How do you grip a protein surface that mixes greasy side chains with charged ones? This site, on the phage tail assembly chaperone (TAC) from Methylorubrum, presents leucine, methionine, valine and aromatic rings alongside acids and arginines. A binder has to cover the nonpolar parts while leaving the charges either a partner or access to water.

Target sequence: MKIQKVDAEKIENGAWVGEIPDMGDLRLKTKGLNNAGFRKLQQTLMAAVPRQDRHQGRLPPKVMDEISAKCLLNHALIDWENLEDENGQPIPYSKDQARAFLTDPAYRPFFDACVYAATVVGEEQAAADEADEGNSQTA

Starting binder, 78 residues: MRTDRRLTDAELRRLYRLLWQYFGYFADVYSEAWRALREAPNVAALAEAIRRLSERYRSRDDPPAAEYLDAFEAEVRR

In silico complex, binder last:
């Protein structure tokens, strides 16, 4: 029995997204938004919000953003390319740098780009699954 | 015509941000509203798709999602 190795990128099951609106040549590698880890953490953090901080089941936008940043950081954003500092120097991916960009309101465009990219990945996967289900049996 | 007006890049970026702000809590309605935004050929088609979603979520006993869909439709029509 031969032991098999699995590529770390294949384990993560992410995809690269480019052509992100208003983000130039930025490319983000993300998992889809509907992965089990993302939605489970989102639900867990939502349930932990004190009832007095809710308005008829709704969370304030700031609380929503804080939960979203944690979900993106831990369960969606994996890597990026073509991100530069003020001096034109590449900023390599790191989880600490991702946390800084996702939690600082000054970098809201980056947060929005991550949401967009993860949504694209999730919707493309869902569309492929629907095509397989609807197609092969009903013809 | 105004009913056939295509969404501008600026409007798309604004609406994508609002989608997450309004619906990021509601995985199913987020996906449906996202597909509506991405697929709609013009403002009128998008607004109608969002209105139909709102009616469906009210009939499914999910008033909070429907209320956000109504607010989102208003933003689409601006």
């Amino acid at each position: 029995m031969k032991i098999q190795k699995v590529d770390a990128e294949k384990i993560e099951n992410g995809a690269w997204v480019g052509e992100i609106p208003d983000m130039g040549d930025l490319r983000l590698k993300t998992k889809g938004l509907n992965n089990a880890g993302f939605r489970k953490l989102q639900q867990t953090l939502m349930a932990a919000v004190p009832r007095q901080d809710r308005h008829q089941g709704r969370l304030p936008p700031k609380v929503m953003d804080e939960i979203s940043a944690k979900c993106l950081l831990n369960h969606a954003l994996i890597d990026w390319e073509n991100l530069e500092d003020e001096n034109g120097q590449p900023i390599p991916y790191s989880k600490d740098q991702a946390r800084a960009f996702l939690t600082d309101p000054a970098y809201r465009p980056f947060f929005d780009a991550c949401v967009y990219a993860a949504t694209v990945v999730g919707e493309e996967q869902a569309a492929a699954d629907e095509a397989d289900e609807g197609n092969s049996q009903t013809a | 015509m105004r009913t056939d007006r295509r969404l501008t890049d600026a409007e798309l970026r604004r609406l994508y941000r609002l989608l997450w702000q309004y619906f990021g809590y509601f995985a199913d309605v987020y996906s449906e509203a996202w597909r509506a935004l991405r697929e709609a050929p013009n403002v009128a088609a998008l607004a109608e798709a969002i209105r139909r979603l709102s009616e469906r979520y009210r009939s499914r006993d999910d008033p909070p999602a429907a209320e956000y869909l109504d607010a989102f439709e208003a933003e689409v029509r601006r």

All structures and binding effects here are predictions, not measurements.

At the start, the binder's first helix sets Trp20 against the target's Leu33, Phe38, Met64 and Val115. The following loop carries Gly24 and Tyr25, helix 2 runs past the target's Thr119 and Glu123, and helix 4 reaches its Arg58. Each design makes substitutions in the best binder so far and is compared with it.

## Design 1: positions 13 and 34

With Arg13Ala and Trp34Ile, affinity for the target will probably fall sharply. Arg13, in helix 1, originally rests against the target's Asp22, while Trp34, in helix 2, covers target residues Thr119, Val120 and Glu123. Both replacements are smaller, so lost packing is a plausible cause, but the variant has no reliably predicted binding position to inspect.

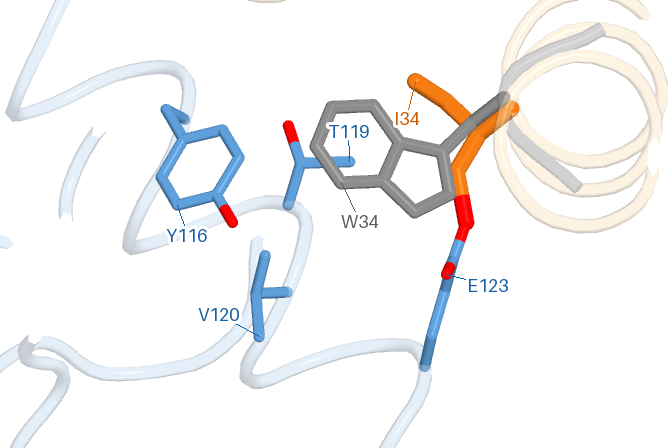
Trp34Ile beside target Tyr116, Thr119, Val120 and Glu123, with the old side chain gray, the new one orange and target residues blue. In every panel, a dashed line is a polar contact in that particular model; some don't hold up in repeat predictions, and the text doesn't count them.

## Design 2: positions 24 and 35

Next come Gly24Leu and Arg35Glu, and predicted affinity worsens greatly. Gly24's backbone normally hydrogen bonds to the target's Arg39 and Gln42, and Arg35 forms salt bridges with target Glu123 and Glu130. No dependable complex emerges. Leucine may crowd the loop, glutamate may repel the acids that arginine attracts, or both.

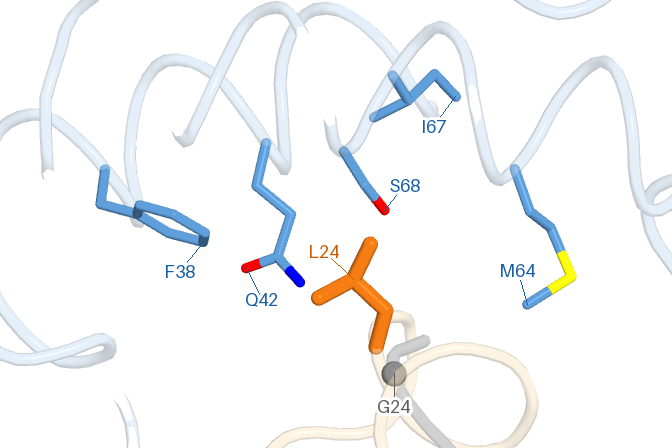
Gly24Leu near target Phe38, Gln42, Met64, Ile67 and Ser68.

## Design 3: positions 31 and 34

For Ser31Lys with Trp34Thr, the affinity forecast is steeply down. The substitutions remove both the serine hydroxyl that bonds to the target's Glu123 and the large ring one turn along helix 2. Lysine could in principle pair with an acid, but the binder's placement is too uncertain to show any such compensation.

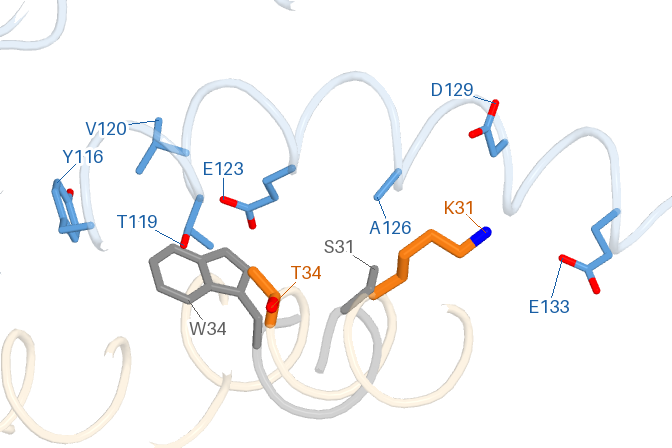
Trp34Thr and Ser31Lys with target Thr119, Val120, Glu123 and Ala126.

## Design 4: positions 27 and 38

Computed affinity following Ala27Val and Arg38Met turns out about the same. Valine leans on the target's Arg39, which alanine only grazes, while methionine gives up arginine's faint contact with target Val120. Elsewhere, binder Tyr16 gains contact with target Asp112, and binder Trp34 loses Val120. These small changes may cancel, and the starting design stays in place.

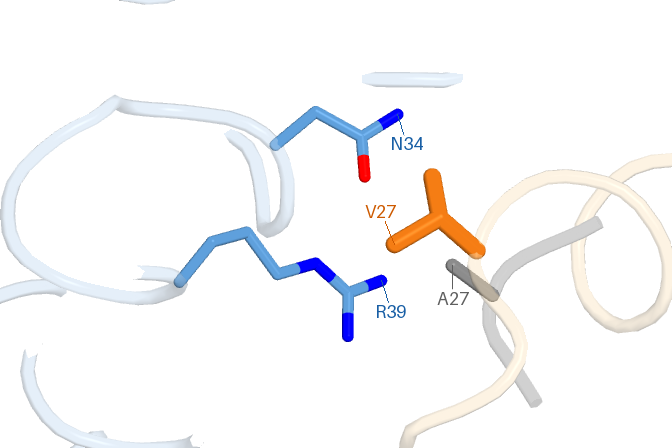
Ala27Val beside target Asn34 and Arg39.

## Design 5: positions 20 and 31

Given Trp20Met and Ser31Arg, affinity will probably drop a long way. Besides its hydrophobic packing, Trp20 hydrogen bonds to the target's Ser68, and flexible methionine is unlikely to fill both roles. However, Ser31's bond to target Glu123 is removed too, and without a trustworthy complex the blame cannot be divided.

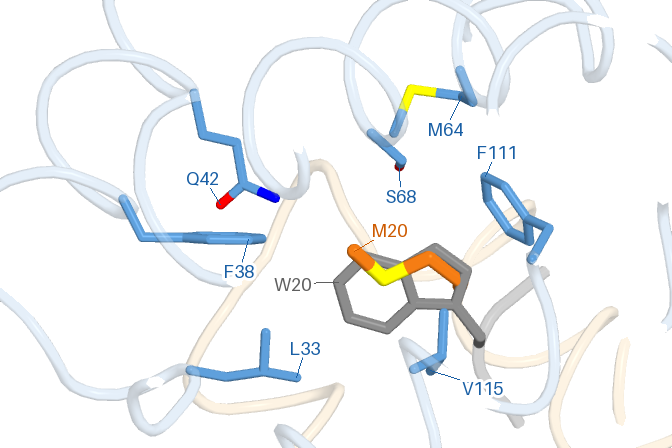
Trp20Met among target Leu33, Phe38, Met64, Ser68 and Val115.

## Design 6: positions 13 and 30

Arg13Tyr and Tyr30Leu go in, and modelled affinity is much worse. Tyr30, in helix 2, lies against the target's Leu33 and Thr119 and hydrogen bonds to the latter. Leucine's side chain cannot make that bond, and tyrosine at 13 removes a positive charge beside target Asp22. Either could matter, though the new contacts cannot be reliably assigned.

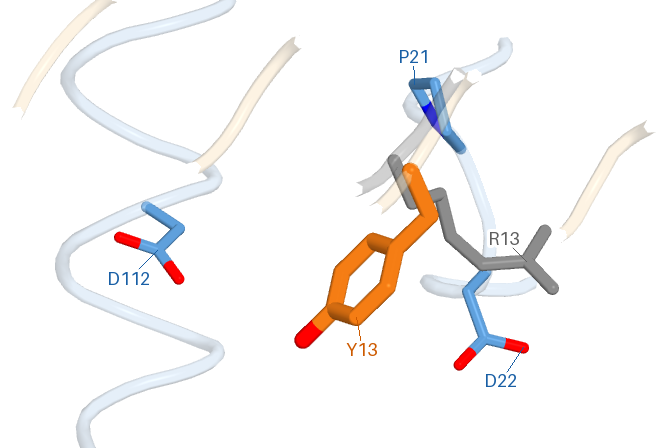
Arg13Tyr near target Pro21, Asp22 and Asp112, with the variant laid onto the earlier design's pose.

## Design 7: positions 25 and 71

For Tyr25Phe with Ala71Glu, predicted affinity is up. Phenylalanine keeps the loop's contacts with target Met46, Leu59 and Met64 and adds Gln42 and Ile67, suggesting that this largely greasy patch suits a ring without a hydroxyl. In helix 4, Glu71 forms a salt bridge with target Arg58, where alanine has no lasting contact.

Either substitution could supply the gain, which comes despite binder Trp20 losing touch with target Met64. Both carry forward in the best design so far.

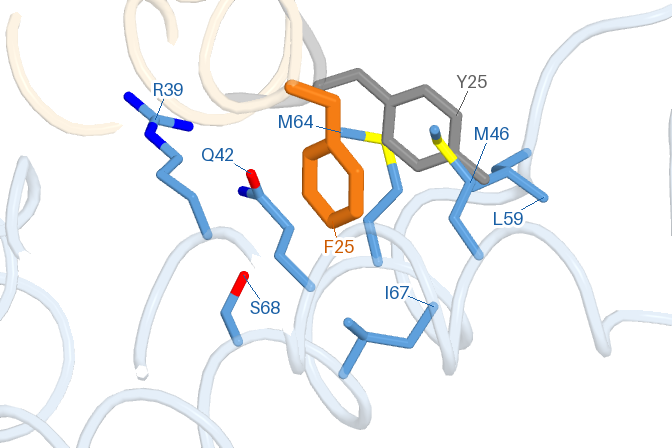
Tyr25Phe among target Gln42, Met46, Leu59, Met64 and Ile67.

## Design 8: positions 25 and 35

Modelled affinity after Phe25Trp and Arg35Leu comes out lower. Although larger, tryptophan loses the contacts with target Gln42 and Ile67, which hints at a poorer fit. Leu35 still touches target Glu123 but cannot reproduce arginine's salt bridges to it and Glu130. Both shape and charge may contribute.

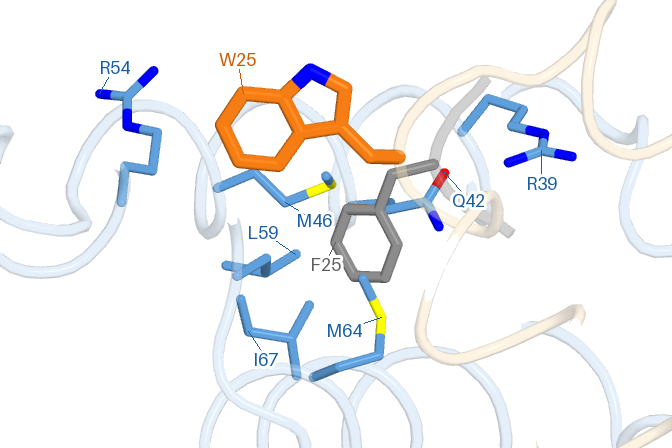
Phe25Trp with target Gln42, Met46, Leu59, Met64 and Ile67.

## Design 9: positions 13 and 30

With Arg13Asn and Tyr30Glu, expect a large decrease in affinity. In the best design so far, Arg13 forms a salt bridge with target Asp22, which neutral asparagine cannot keep. Glutamate puts a charge where an aromatic ring meets target Thr119, and shielding it from water could be costly. No credible bound arrangement is available to check this.

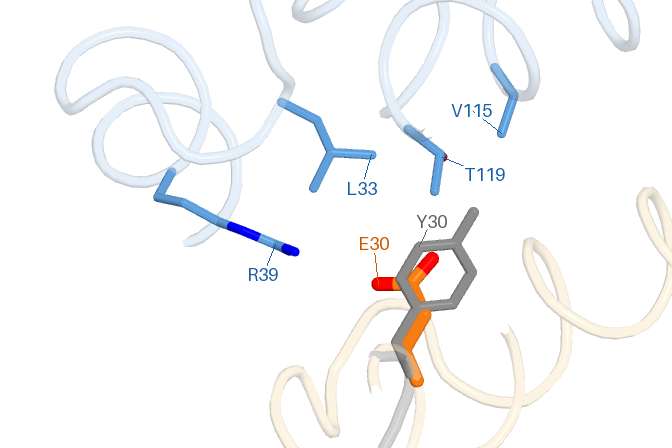
Tyr30Glu near target Leu33, Arg39, Val115 and Thr119, with the variant superimposed on the earlier design's pose.

## Design 10: positions 13 and 67

Arg13Gln and Glu67Gln come next, and predicted affinity is roughly maintained. Gln13 gives up the salt bridge and only brushes the target's Pro21, Asp22 and Pro109. Binder position 67 stays at the fringe of target Arg58. The Arg13 salt bridge therefore looks dispensable, at least in this pairing. Neither substitution is kept.

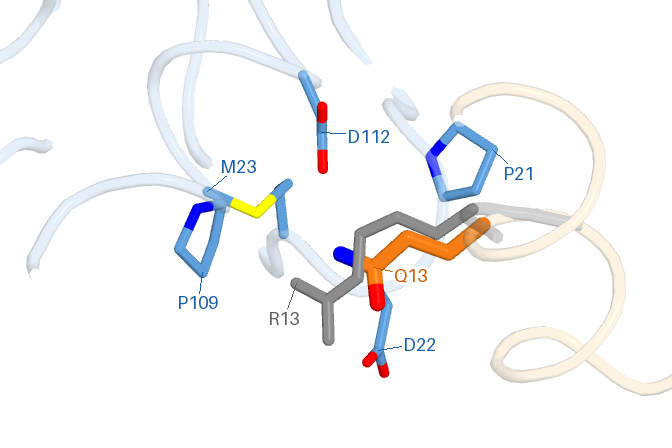
Arg13Gln beside target Pro21, Asp22 and Pro109.

## Design 11: positions 12 and 24

Leu12Ala with Gly24Ile sends computed affinity far down. Alanine loses only a light touch on the target's Pro21. Isoleucine reaches target Met64, but the loop's backbone hydrogen bonds to target Arg39 and Gln42 disappear. Glycine allows close approaches and backbone angles that branched residues resist, making position 24 the likelier culprit, though it is not tested alone.

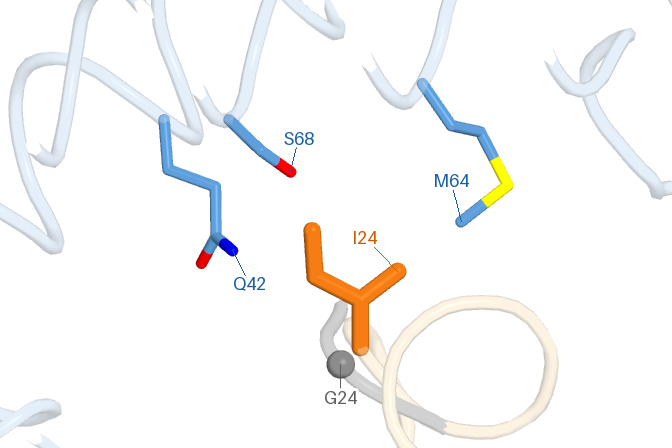
Gly24Ile near target Gln42, Met64 and Ser68.

## Design 12: positions 9 and 34

Predicted affinity following Asp9Glu and Trp34Phe turns out higher. Phenylalanine retains target Thr119, Val120 and Glu123 and adds Tyr116, while binder Arg38 settles against Val120. The smaller ring may fit this helical face more neatly.

In helix 1, the longer Glu9 reaches a hydrogen bond with the backbone of target Asp22, although this brings two negative charges close. The contributions cannot be separated, and both substitutions join the best design so far.

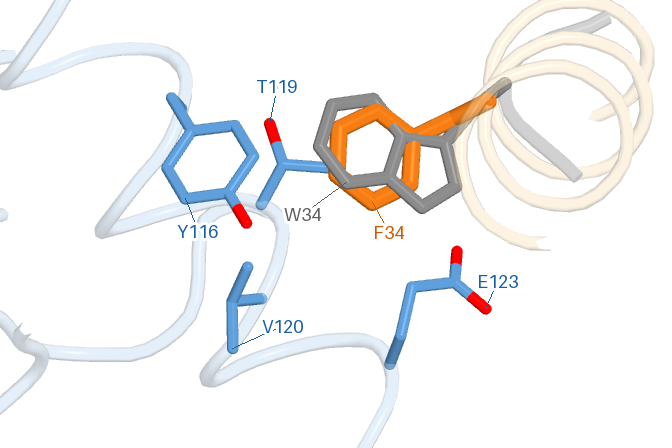
Trp34Phe against target Tyr116, Thr119, Val120 and Glu123.

## Design 13: positions 16 and 64

Make Tyr16Phe and Pro64Glu, and affinity will probably decrease. Without its hydroxyl, the helix 1 ring keeps target Tyr116 but loses Pro21, and binder Arg38 slips off target Val120. Binder position 64 has no persistent target contact before or after, so contacts cannot reveal any effect of replacing that helix 4 proline.

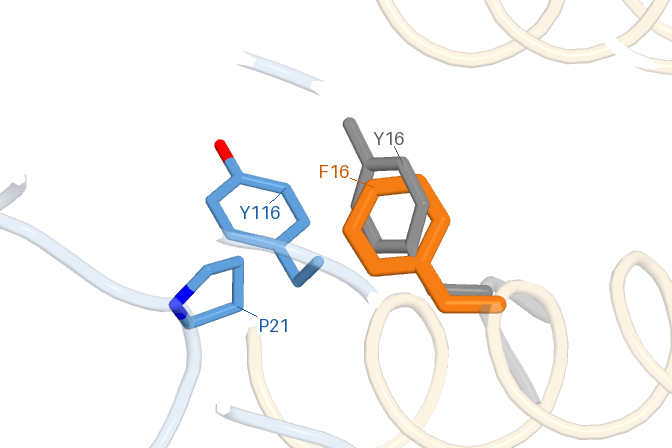
Tyr16Phe with target Pro21 and Tyr116.

## Design 14: positions 13 and 31

Arg13Ala and Ser31Phe go in, and modelled affinity worsens. Alanine loses the salt bridge to target Asp22. Phe31 spreads across target Leu33, Asn34, Thr119, Gly122 and Glu123 but forfeits serine's hydrogen bond to that glutamate. Neither this packing nor a new salt bridge from binder Arg38 to target Glu123 appears to cover the losses.

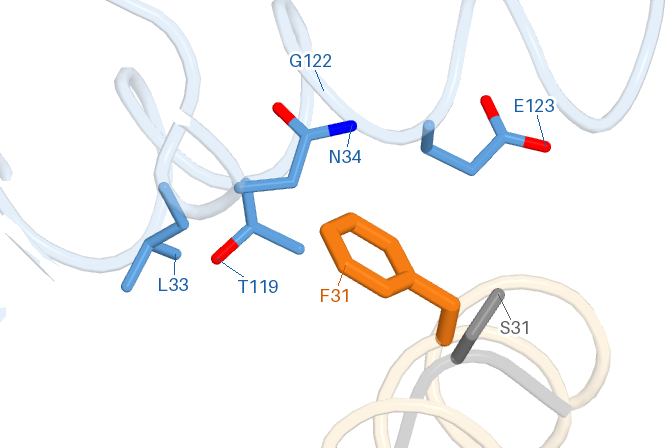
Ser31Phe among target Leu33, Asn34, Thr119, Gly122 and Glu123.

## Design 15: positions 31 and 68

For Ser31Phe paired with Tyr68Arg, the affinity prediction is down. Phe31 makes the same trade as before. Arg68 loses tyrosine's hydrogen bond to target Arg58 and places like charges together, while binder Arg13 gains contact with target Pro109. Two setbacks cast suspicion on Phe31, but each companion substitution has a plausible cost of its own.

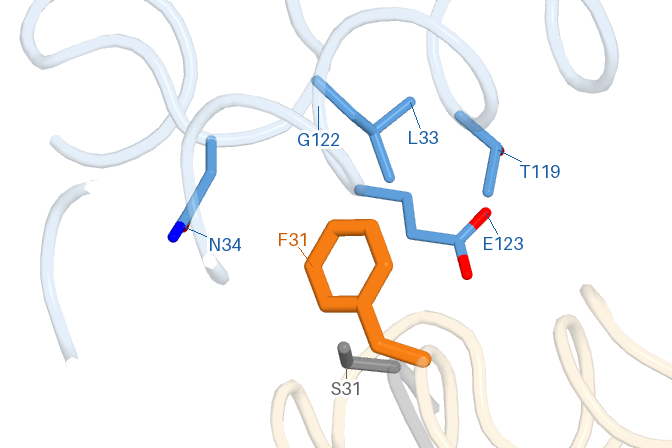
Ser31Phe beside target Leu33, Asn34, Thr119, Gly122 and Glu123.

## Design 16: positions 30 and 34

Computed affinity after Tyr30His and Phe34Glu ends up far lower. Both original rings lie against the target's Thr119. Histidine may be too short to preserve tyrosine's hydrogen bond, and glutamate would bring a negative charge beside target Val120 and Glu123. These readings rest on the old contacts, because the variant cannot be placed with confidence.

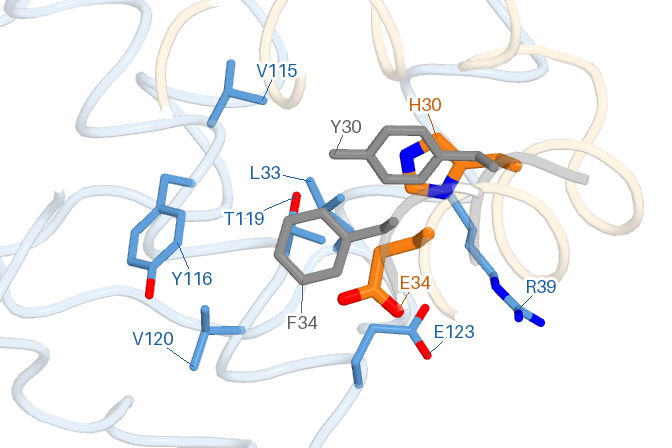
Phe34Glu and Tyr30His with target Leu33, Tyr116, Thr119, Val120 and Glu123.

## Design 17: positions 13 and 25

With Arg13Phe and Phe25Arg, affinity is expected to plunge. Phe13 trades a salt bridge for packing against target Pro21, Asp22, Met23, Asp112 and Ala113. Arg25, however, keeps only target Met46, abandoning Gln42, Leu59, Met64 and Ile67. A charged side chain probably suits this patch poorly, and the added contacts elsewhere do not rescue the design.

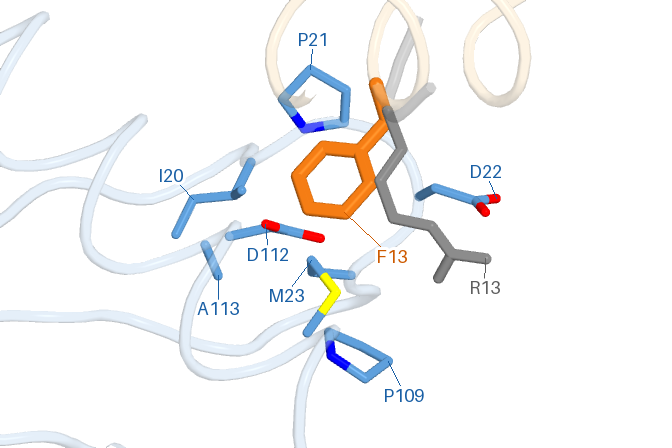
Arg13Phe among target Pro21, Asp22, Met23, Asp112 and Ala113.

## Design 18: positions 27 and 34

Ala27Lys and Phe34Arg come next, and predicted affinity worsens severely. Lys27 finds no stable partner. Arg34 forms a salt bridge with target Glu123 and a hydrogen bond to the backbone of Thr119, but loses the ring's packing on Tyr116 and Val120.

Although binder Arg13 and Tyr16 gain contacts, Tyr16 leaves target Pro21, Tyr30 loses its packing against target Thr119, and Ser31 loses its bond to target Glu123. The new polar bonds seem to come at the price of a shifted interface.

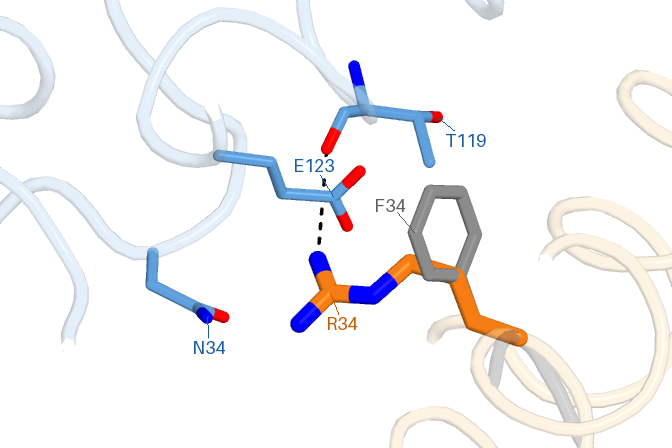
Phe34Arg near target Asn34, Thr119 and Glu123, with the old binder laid onto the new pose.

## What this target wants

The best design overall is design 12, which carries Asp9Glu, Tyr25Phe, Trp34Phe and Ala71Glu. It is predicted to bind far better than the starting design, and its interface is modelled with confidence.

Final sequence: MRTDRRLTEAELRRLYRLLWQYFGFFADVYSEAFRALREAPNVAALAEAIRRLSERYRSRDDPPAAEYLDEFEAEVRR

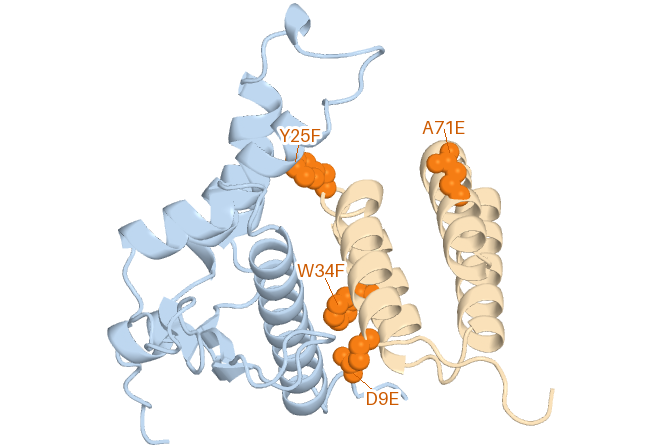
The whole final complex, with the target pale blue, the binder pale orange and side chains that differ from the start as orange spheres.

The predictions favor an interface built on aromatic rings. Binder Trp20 meets target Leu33, Phe38 and Val115, Phe25 covers the patch around target Met46 and Met64, and Phe34 lies along target Tyr116 to Glu123. Tyrosines appear useful at 16, reaching target Pro21, and at 30, bonding to target Thr119. Since substitutions always come in pairs, these individual preferences remain inferences.

Around the rings, the favored binder keeps Gly24 for its backbone hydrogen bonds, Ser31 and Arg35 as partners for target Glu123, and Tyr68 against target Arg58. Glu9 and Glu71 each accompany a predicted gain, although Glu71's salt bridge is not among the final contacts. Position 13 seems able to accept glutamine.

The predictions argue against bulk at 24 or 31, charge at 25, 30 or 34, and like charges facing target Glu123 or Arg58. They also discourage giving up the ring at 20 or 34. At both 25 and 34, the favored side chain is phenylalanine, a compact, nonpolar ring.